# Fitting a minibinder to a Rieske domain

How does a small helical protein grip a surface that is charged in one place and greasy in the next? This site, on a Rieske (2Fe-2S) iron-sulfur domain protein from Oxalobacteraceae, sets acidic strands beside loops bearing histidine, proline and leucine. A binder has to cover nonpolar surface while offering partners to the polar groups it takes away from water.

Target sequence: MNGILPIVAADAQASPPSPDAQGWLTLGPLAEVFGDRACRSLKLGGAQVGLFLVDGEVYAIDDICSHGNARLSEGEIDGFEVECPLHAGLFDIRSGKALSAPLTRDVRSHEIRLEEGVLYLRLVAA

The starting minibinder, 66 residues long: GSYRLSEEEEELYRELRRIVERKIRGYSEEDKRITLFNFRALYERFAEEGDMERFMARFYRRYLRQ

All structures and binding outcomes here are computational estimates, and none has been measured. In each round, a script edits the best design so far, called the incumbent.

## Round 1: Arg33Lys and Phe46Met

Arg33Lys and Phe46Met, both in the binder's second helix, are predicted to be tolerated. Arg33 only grazes target Leu103, while Phe46 rests against target Leu90. Neither replacement keeps a steady contact, and binder Leu42 also loses Leu90, so this packing appears to count for little in the starting design. With no gain, that design remains the incumbent.

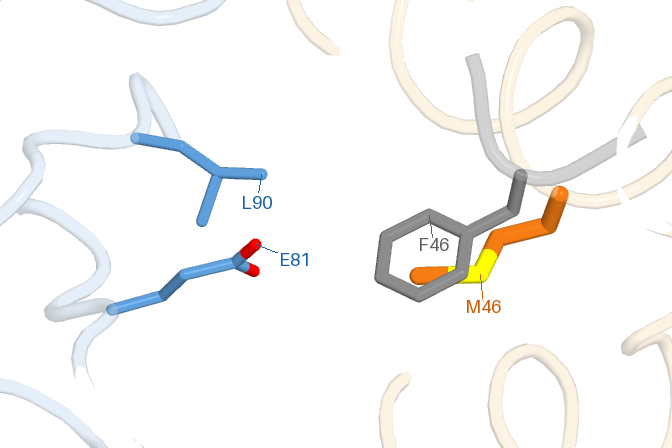
Phe46Met near target Glu81 and Leu90, with the old side chain gray, the new one orange and target residues blue. Each close-up shows one of several predicted models, with close polar atoms joined by dashes; the description keeps to bonds found in a majority of the models.

## Round 2: Asn38Gln and Arg54Asn

The predicted effect of Asn38Gln with Arg54Asn is neutral. In helix 2, Asn38 hydrogen-bonds to target Ser100, Thr104 and the His87 backbone. Glutamine carries the same amide on a longer stem and keeps the Ser100 and Thr104 bonds. In helix 3, Asn54 gives up arginine's salt bridges to target Asp78 and Glu81, which seem dispensable in this combination. Neither edit is kept.

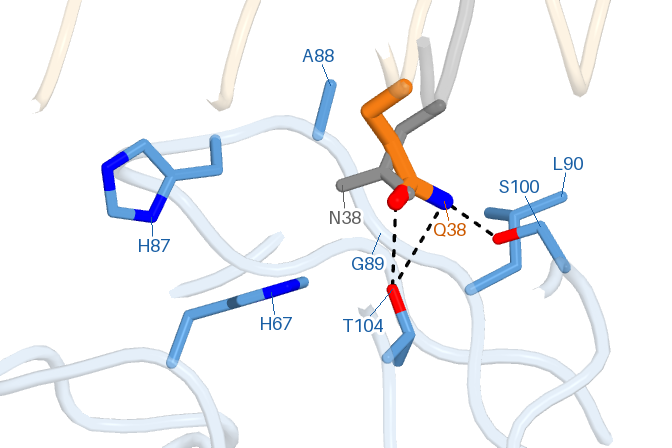
Asn38Gln among target residues including His87, Gly89, Ser100 and Thr104.

## Round 3: Ile34Thr and Arg58His

Together, Ile34Thr and Arg58His are expected to hurt, and both are dropped. The incumbent's Ile34 lies against target His67 and His87, while its Arg58 covers target Leu90 and pairs with Asp78 and Glu81. Threonine offers less nonpolar surface, and histidine is shorter than arginine and mostly uncharged. Either could matter, but the variant cannot be placed reliably on the target.

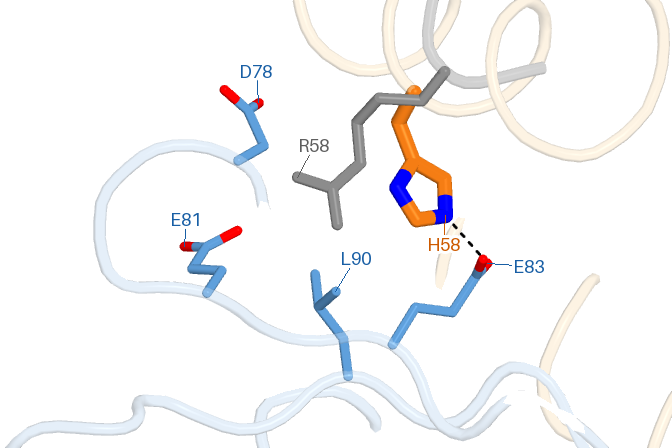
Arg58His beside target Asp78, Glu81, Glu83 and Leu90.

## Round 4: Leu42Phe

Leu42Phe is predicted to improve binding. From helix 2, leucine reaches only target Leu90, whereas phenylalanine spreads across Gly89, Leu90, Leu99 and Ser100. Binder Phe37 also gains contact with Ser100. The broad ring probably suits a patch where glycine leaves room and leucines supply a greasy surface. This variant becomes the incumbent.

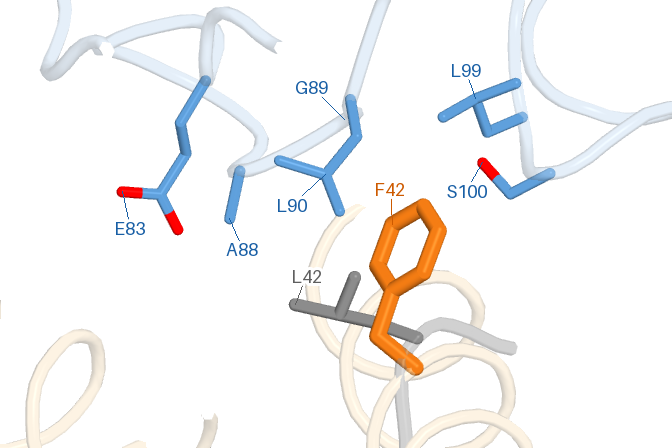
Leu42Phe with target residues including Gly89, Leu90, Leu99 and Ser100.

## Round 5: Asp31Trp, Asn38Lys and Arg61Asn

The combination of Asp31Trp, Asn38Lys and Arg61Asn is predicted to be severely damaging. In the incumbent, Asp31 hydrogen-bonds to target His87, Asn38 links the target's His87 backbone with Ser100 and Thr104, and Arg61 pairs with target Glu76. The edits plausibly disrupt all of these, adding bulk and putting a charge where a neutral amide fits. No dependable complex emerges to apportion the blame, and the incumbent stands.

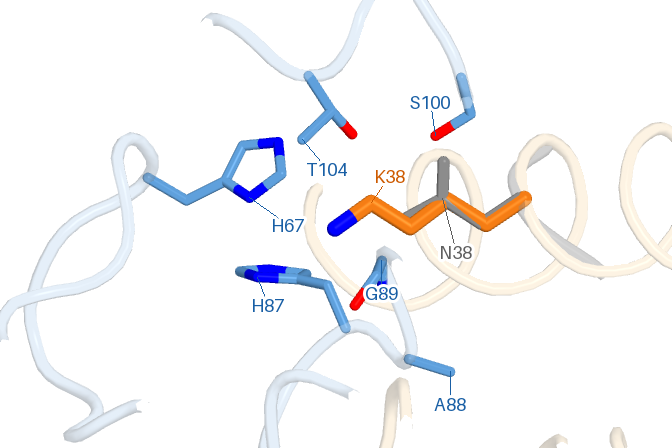
Asn38Lys laid onto the earlier design's pose, near target His87, Ser100 and Thr104.

## Round 6: Thr35Trp and Arg54Asn

Thr35Trp plus Arg54Asn is predicted to diminish binding. Threonine touches target His87, and tryptophan extends that contact to Leu86 and Ala88. However, hydrogen bonds disappear between binder Tyr27 and target Leu86, and between binder Asn38 and target Ser100. Asn54 also abandons the target's Asp78 and Glu81. The added packing apparently fails to repay the polar losses, and the pair is discarded.

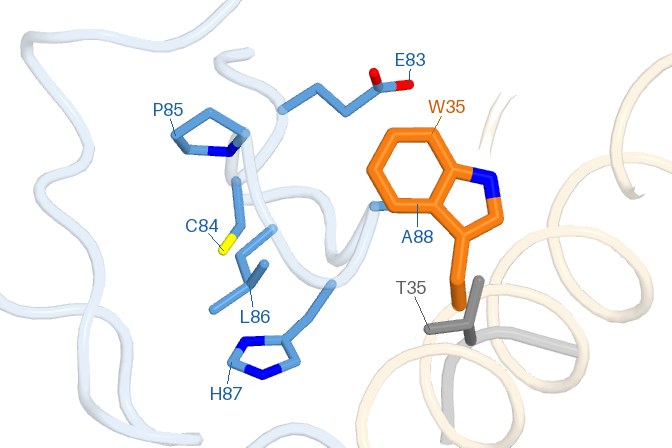
Thr35Trp beside the target stretch from Glu83 to Ala88.

## Round 7: Tyr27Arg, Arg33Glu and Phe42Lys

For Tyr27Arg, Arg33Glu and Phe42Lys, the predicted effect is negative. Arg27 preserves tyrosine's contacts with target Leu86, and Glu33 has no lasting partner. Lys42 leaves the target patch around Leu90 and Leu99 for a salt bridge with Glu83. Trading nonpolar cover for an ion pair may be a poor bargain, though that edit is not tested alone. The incumbent is unchanged.

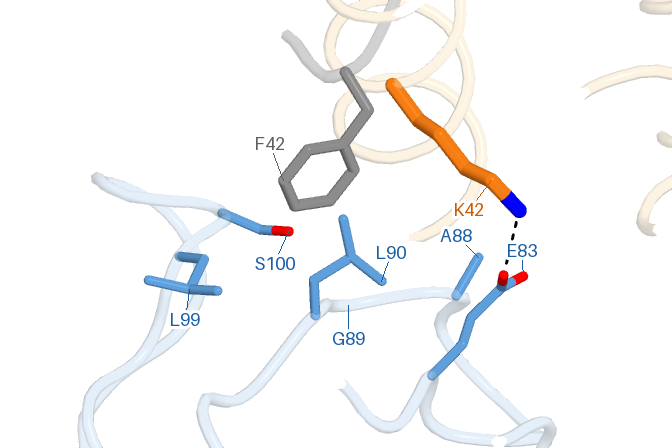
Phe42Lys with target residues including Glu83, Leu90 and Leu99.

## Round 8: Arg45Lys, Arg54Lys and Arg65Lys

Arg45Lys, Arg54Lys and Arg65Lys are expected to hurt badly as a set. Each arginine meets the target's acidic strands: Arg45 at Glu81, Arg54 at Asp78 and Glu81, and Arg65 at Glu76. Lysine preserves the charge, yet the variant has no trustworthy placement. Arginine's longer reach and flat, hydrogen-bonding guanidinium group may matter at one or more of these positions. The arginines stay.

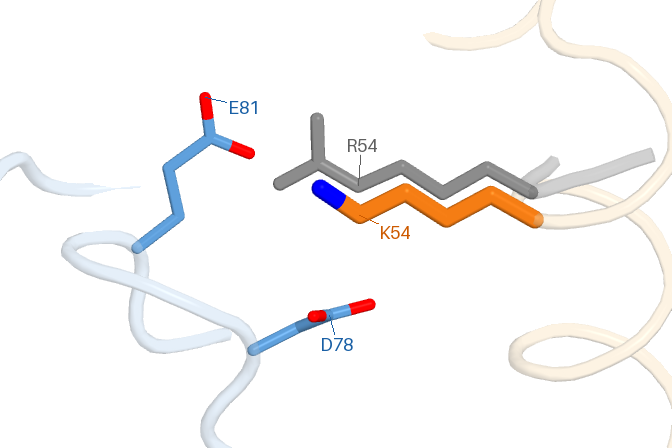
Arg54Lys near target Asp78 and Glu81.

## Round 9: Asn38Ser

On its own, Asn38Ser is predicted to impair binding sharply, and it is rejected. The bound arrangement becomes uncertain, but serine's short hydroxyl probably cannot span the target's His87 backbone, Ser100 and Thr104 as asparagine does. Since glutamine is tolerated in round 2, an amide with enough reach looks like the useful feature.

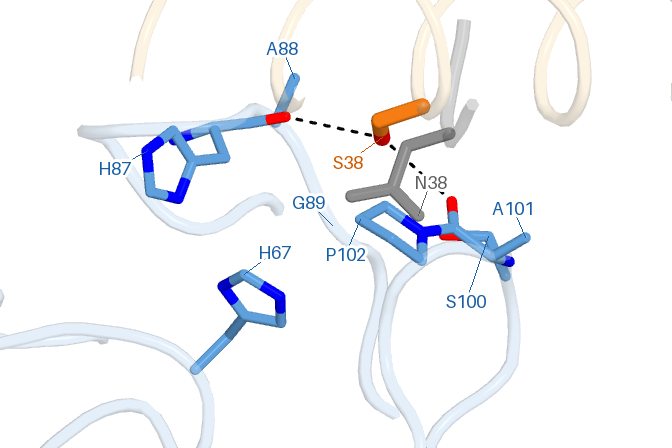
Asn38Ser near target residues including His87, Gly89 and Ser100.

## Round 10: Tyr27Thr and Glu48Arg

Pairing Tyr27Thr with Glu48Arg is expected to help. In a binder loop, Thr27 surrenders tyrosine's packing and backbone hydrogen bond at target Leu86. Position 48, in helix 2, has no steady target partner before or after. Other interactions also vanish, including the bridge from binder Arg54 to target Glu81, so the contacts do not explain the gain. Both edits enter the incumbent.

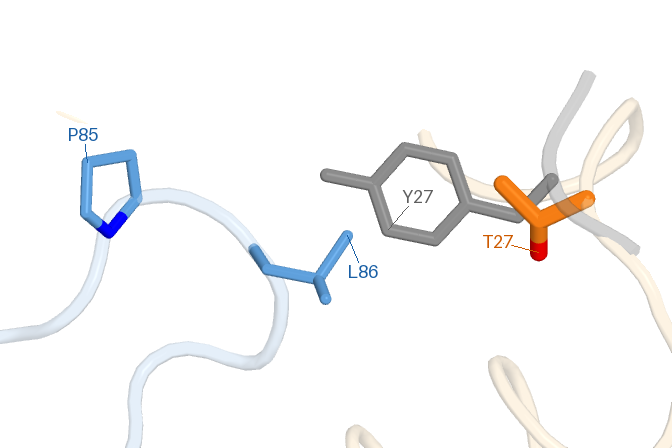
Tyr27Thr beside target Pro85 and Leu86.

## Round 11: Arg18Glu

Arg18Glu is predicted to leave binding essentially unchanged. Neither side chain engages the target from this spot in helix 1, which probably explains why even a charge reversal passes unnoticed. The incumbent keeps Arg18.

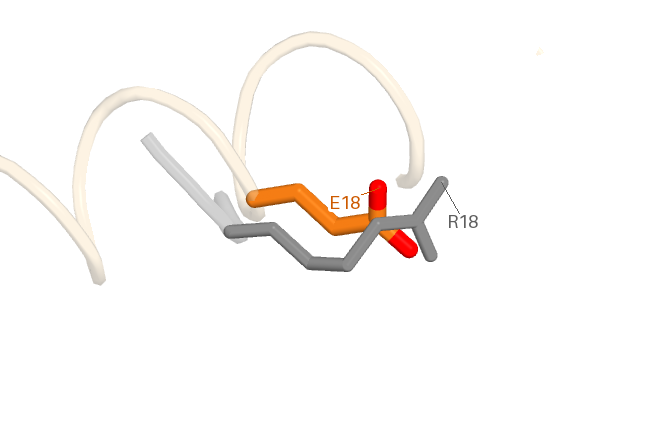
Arg18Glu, with no target residue close enough to draw.

## Round 12: Phe37Lys, Phe42Ser and Arg62Lys

Phe37Lys, Phe42Ser and Arg62Lys have a strongly negative predicted effect and are not retained. The incumbent's Phe37 lies along the target loop from Ser100 to Leu103, and its Phe42 covers the Leu90 patch. Binder Arg62 pairs with target Glu83 and hydrogen-bonds to the Cys84 and Pro85 backbone. Removing both rings and the guanidinium plausibly undermines packing and polar anchoring together, although no reliable structure shows how.

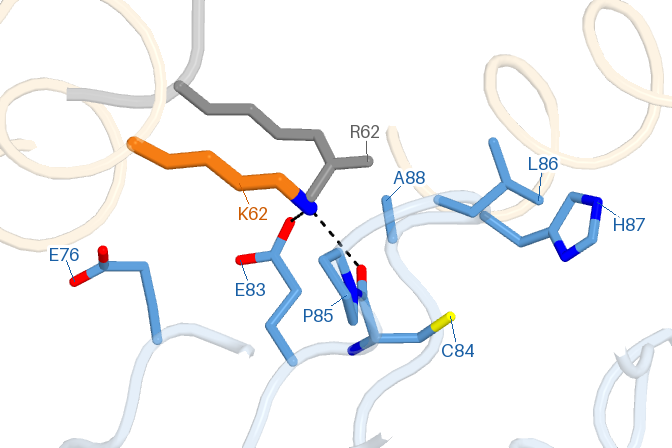
Arg62Lys with target residues including Glu83, Cys84 and Pro85.

## Round 13: Glu15Leu, Tyr43Phe and Phe46Ala

The set Glu15Leu, Tyr43Phe and Phe46Ala is predicted to be advantageous. Binder positions 15 and 43 make no sustained target contact in either form, and Ala46 loses only a glancing touch on target Leu90. Elsewhere, binder Arg58 settles against target Glu83, while binder Arg61 releases Glu76. The helices may fit together differently, but the contacts offer no clear explanation. All three edits are carried forward.

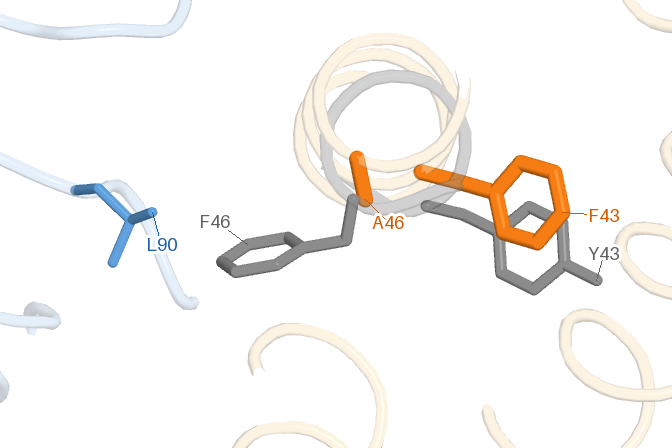
Phe46Ala and Tyr43Phe, shown with target Leu90.

## Round 14: Phe37Leu and Tyr63Gln

Phe37Leu with Tyr63Gln is predicted to diminish binding greatly. Where phenylalanine contacts target Ser100, Ala101, Pro102 and Leu103, leucine retains only Leu103. Gln63, in helix 3, loses a faint contact with target Ala88. The uncovered loop suggests that position 37 needs breadth as well as greasiness, though Tyr63Gln could contribute too. The incumbent holds.

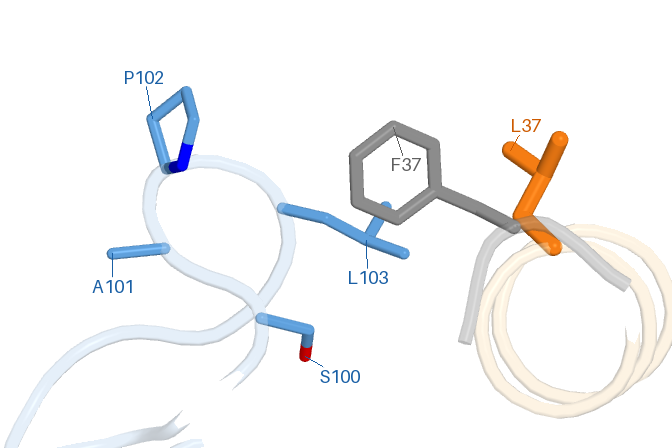
Phe37Leu beside target Ser100, Ala101, Pro102 and Leu103.

## Round 15: Thr35Tyr, Arg58Asn and Arg65His

Combining Thr35Tyr, Arg58Asn and Arg65His is expected to hurt severely, so none is adopted. Thr35 only brushes target Leu86 and His87, and tyrosine might crowd that loop. Asparagine and histidine are also unlikely to replace the salt bridges from Arg58 to target Asp78 and Glu81, or from Arg65 to Glu76. With the variant's position unresolved, these remain inferences.

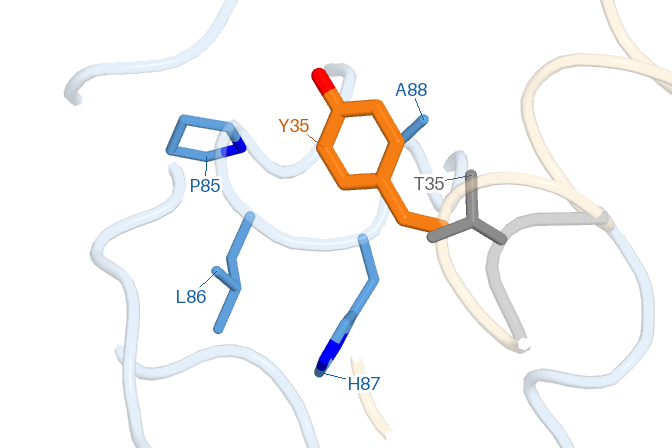
Thr35Tyr near target Pro85, Leu86, His87 and Ala88.

## Round 16: Phe37Trp and Arg62Val

Phe37Trp and Arg62Val are jointly predicted to be highly damaging. Tryptophan may be too large for phenylalanine's seat on the target's Ser100 to Leu103 loop. Valine, in helix 3, cannot reproduce arginine's bonds to target Glu83 and the neighboring backbone. The modelled complex is too uncertain to separate these possibilities, and both edits are set aside.

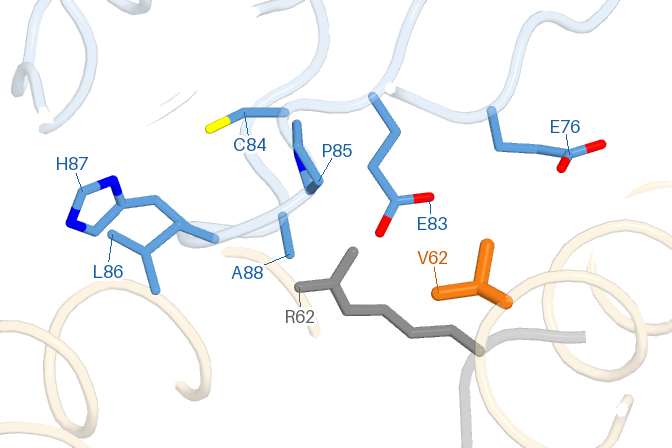
Arg62Val with target residues including Glu83, Cys84, Pro85 and Ala88.

## Round 17: Thr27Tyr, Ile34Ala and Phe42Leu

Thr27Tyr, Ile34Ala and Phe42Leu are predicted to impair binding by a wide margin. The restored Tyr27 merely skims target Leu86. Ala34 keeps target His87 but loses His67, and Leu42 keeps target Leu90 and Ser100 but loses Gly89 and Leu99. Binder Phe37 and Asn38 also let go of Ser100, suggesting that helix 2 sits less snugly overall. The incumbent stays.

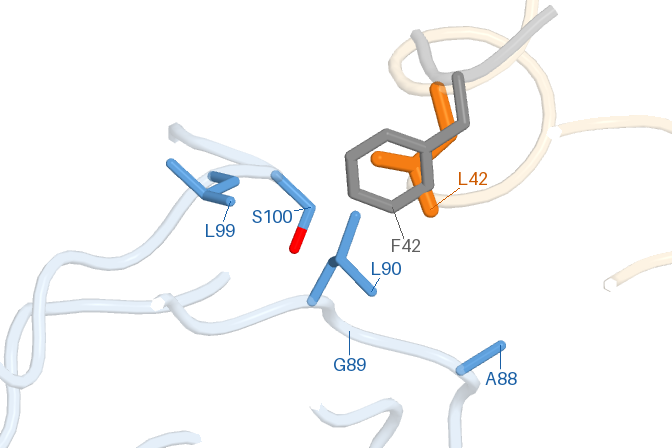
Phe42Leu with target Ala88, Gly89, Leu90, Leu99 and Ser100.

## The resulting design

The best design is the incumbent from round 13, carrying Glu15Leu, Tyr27Thr, Leu42Phe, Tyr43Phe, Phe46Ala and Glu48Arg. Together, these edits are predicted to boost binding greatly over the start, and the interface is modelled with confidence.

Final sequence: GSYRLSEEEEELYRLLRRIVERKIRGTSEEDKRITLFNFRAFFERAAREGDMERFMARFYRRYLRQ

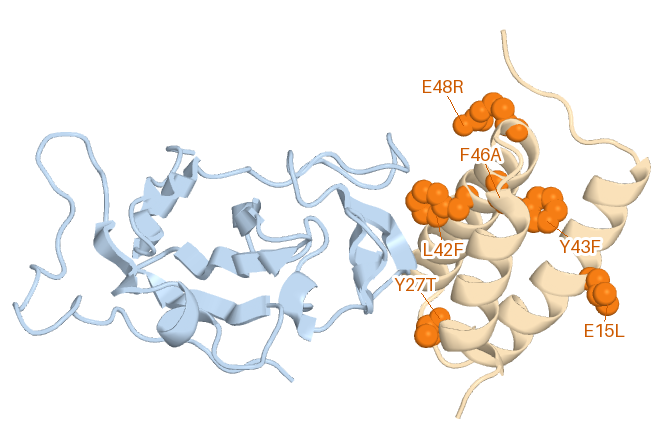
The final complex, with the target pale blue, the binder pale orange and side chains that differ from the start as orange spheres.

## What this target wants

The predictions favor a helix that covers the target's loops with well-fitted nonpolar side chains. Binder Phe42, over target Gly89, Leu90, Leu99 and Ser100, has the clearest support. Phe37 along the target's Ser100 to Leu103 loop and Ile34 against its histidines also look worth keeping, although that evidence comes from combined edits. Amid this packing, binder position 38 is best served by an amide that reaches target Ser100 and Thr104, while binder Asp31 supplies a hydrogen bond to His87.

Facing the acidic strands, the predictions favor arginine. Binder Arg45, Arg58 and Arg65 meet the target's Glu76, Asp78 and Glu81 between them, and Arg62 engages target Glu83 and the adjacent backbone. Binder Arg54 joins in at Asp78 but appears replaceable in at least one setting.

The changes to avoid, by these predictions, are serine at position 38 and swapping several interface arginines for lysine at once. Smaller or polar residues at 34, 37 and 42, and bulky rings at 35, also fare poorly in the combinations tried.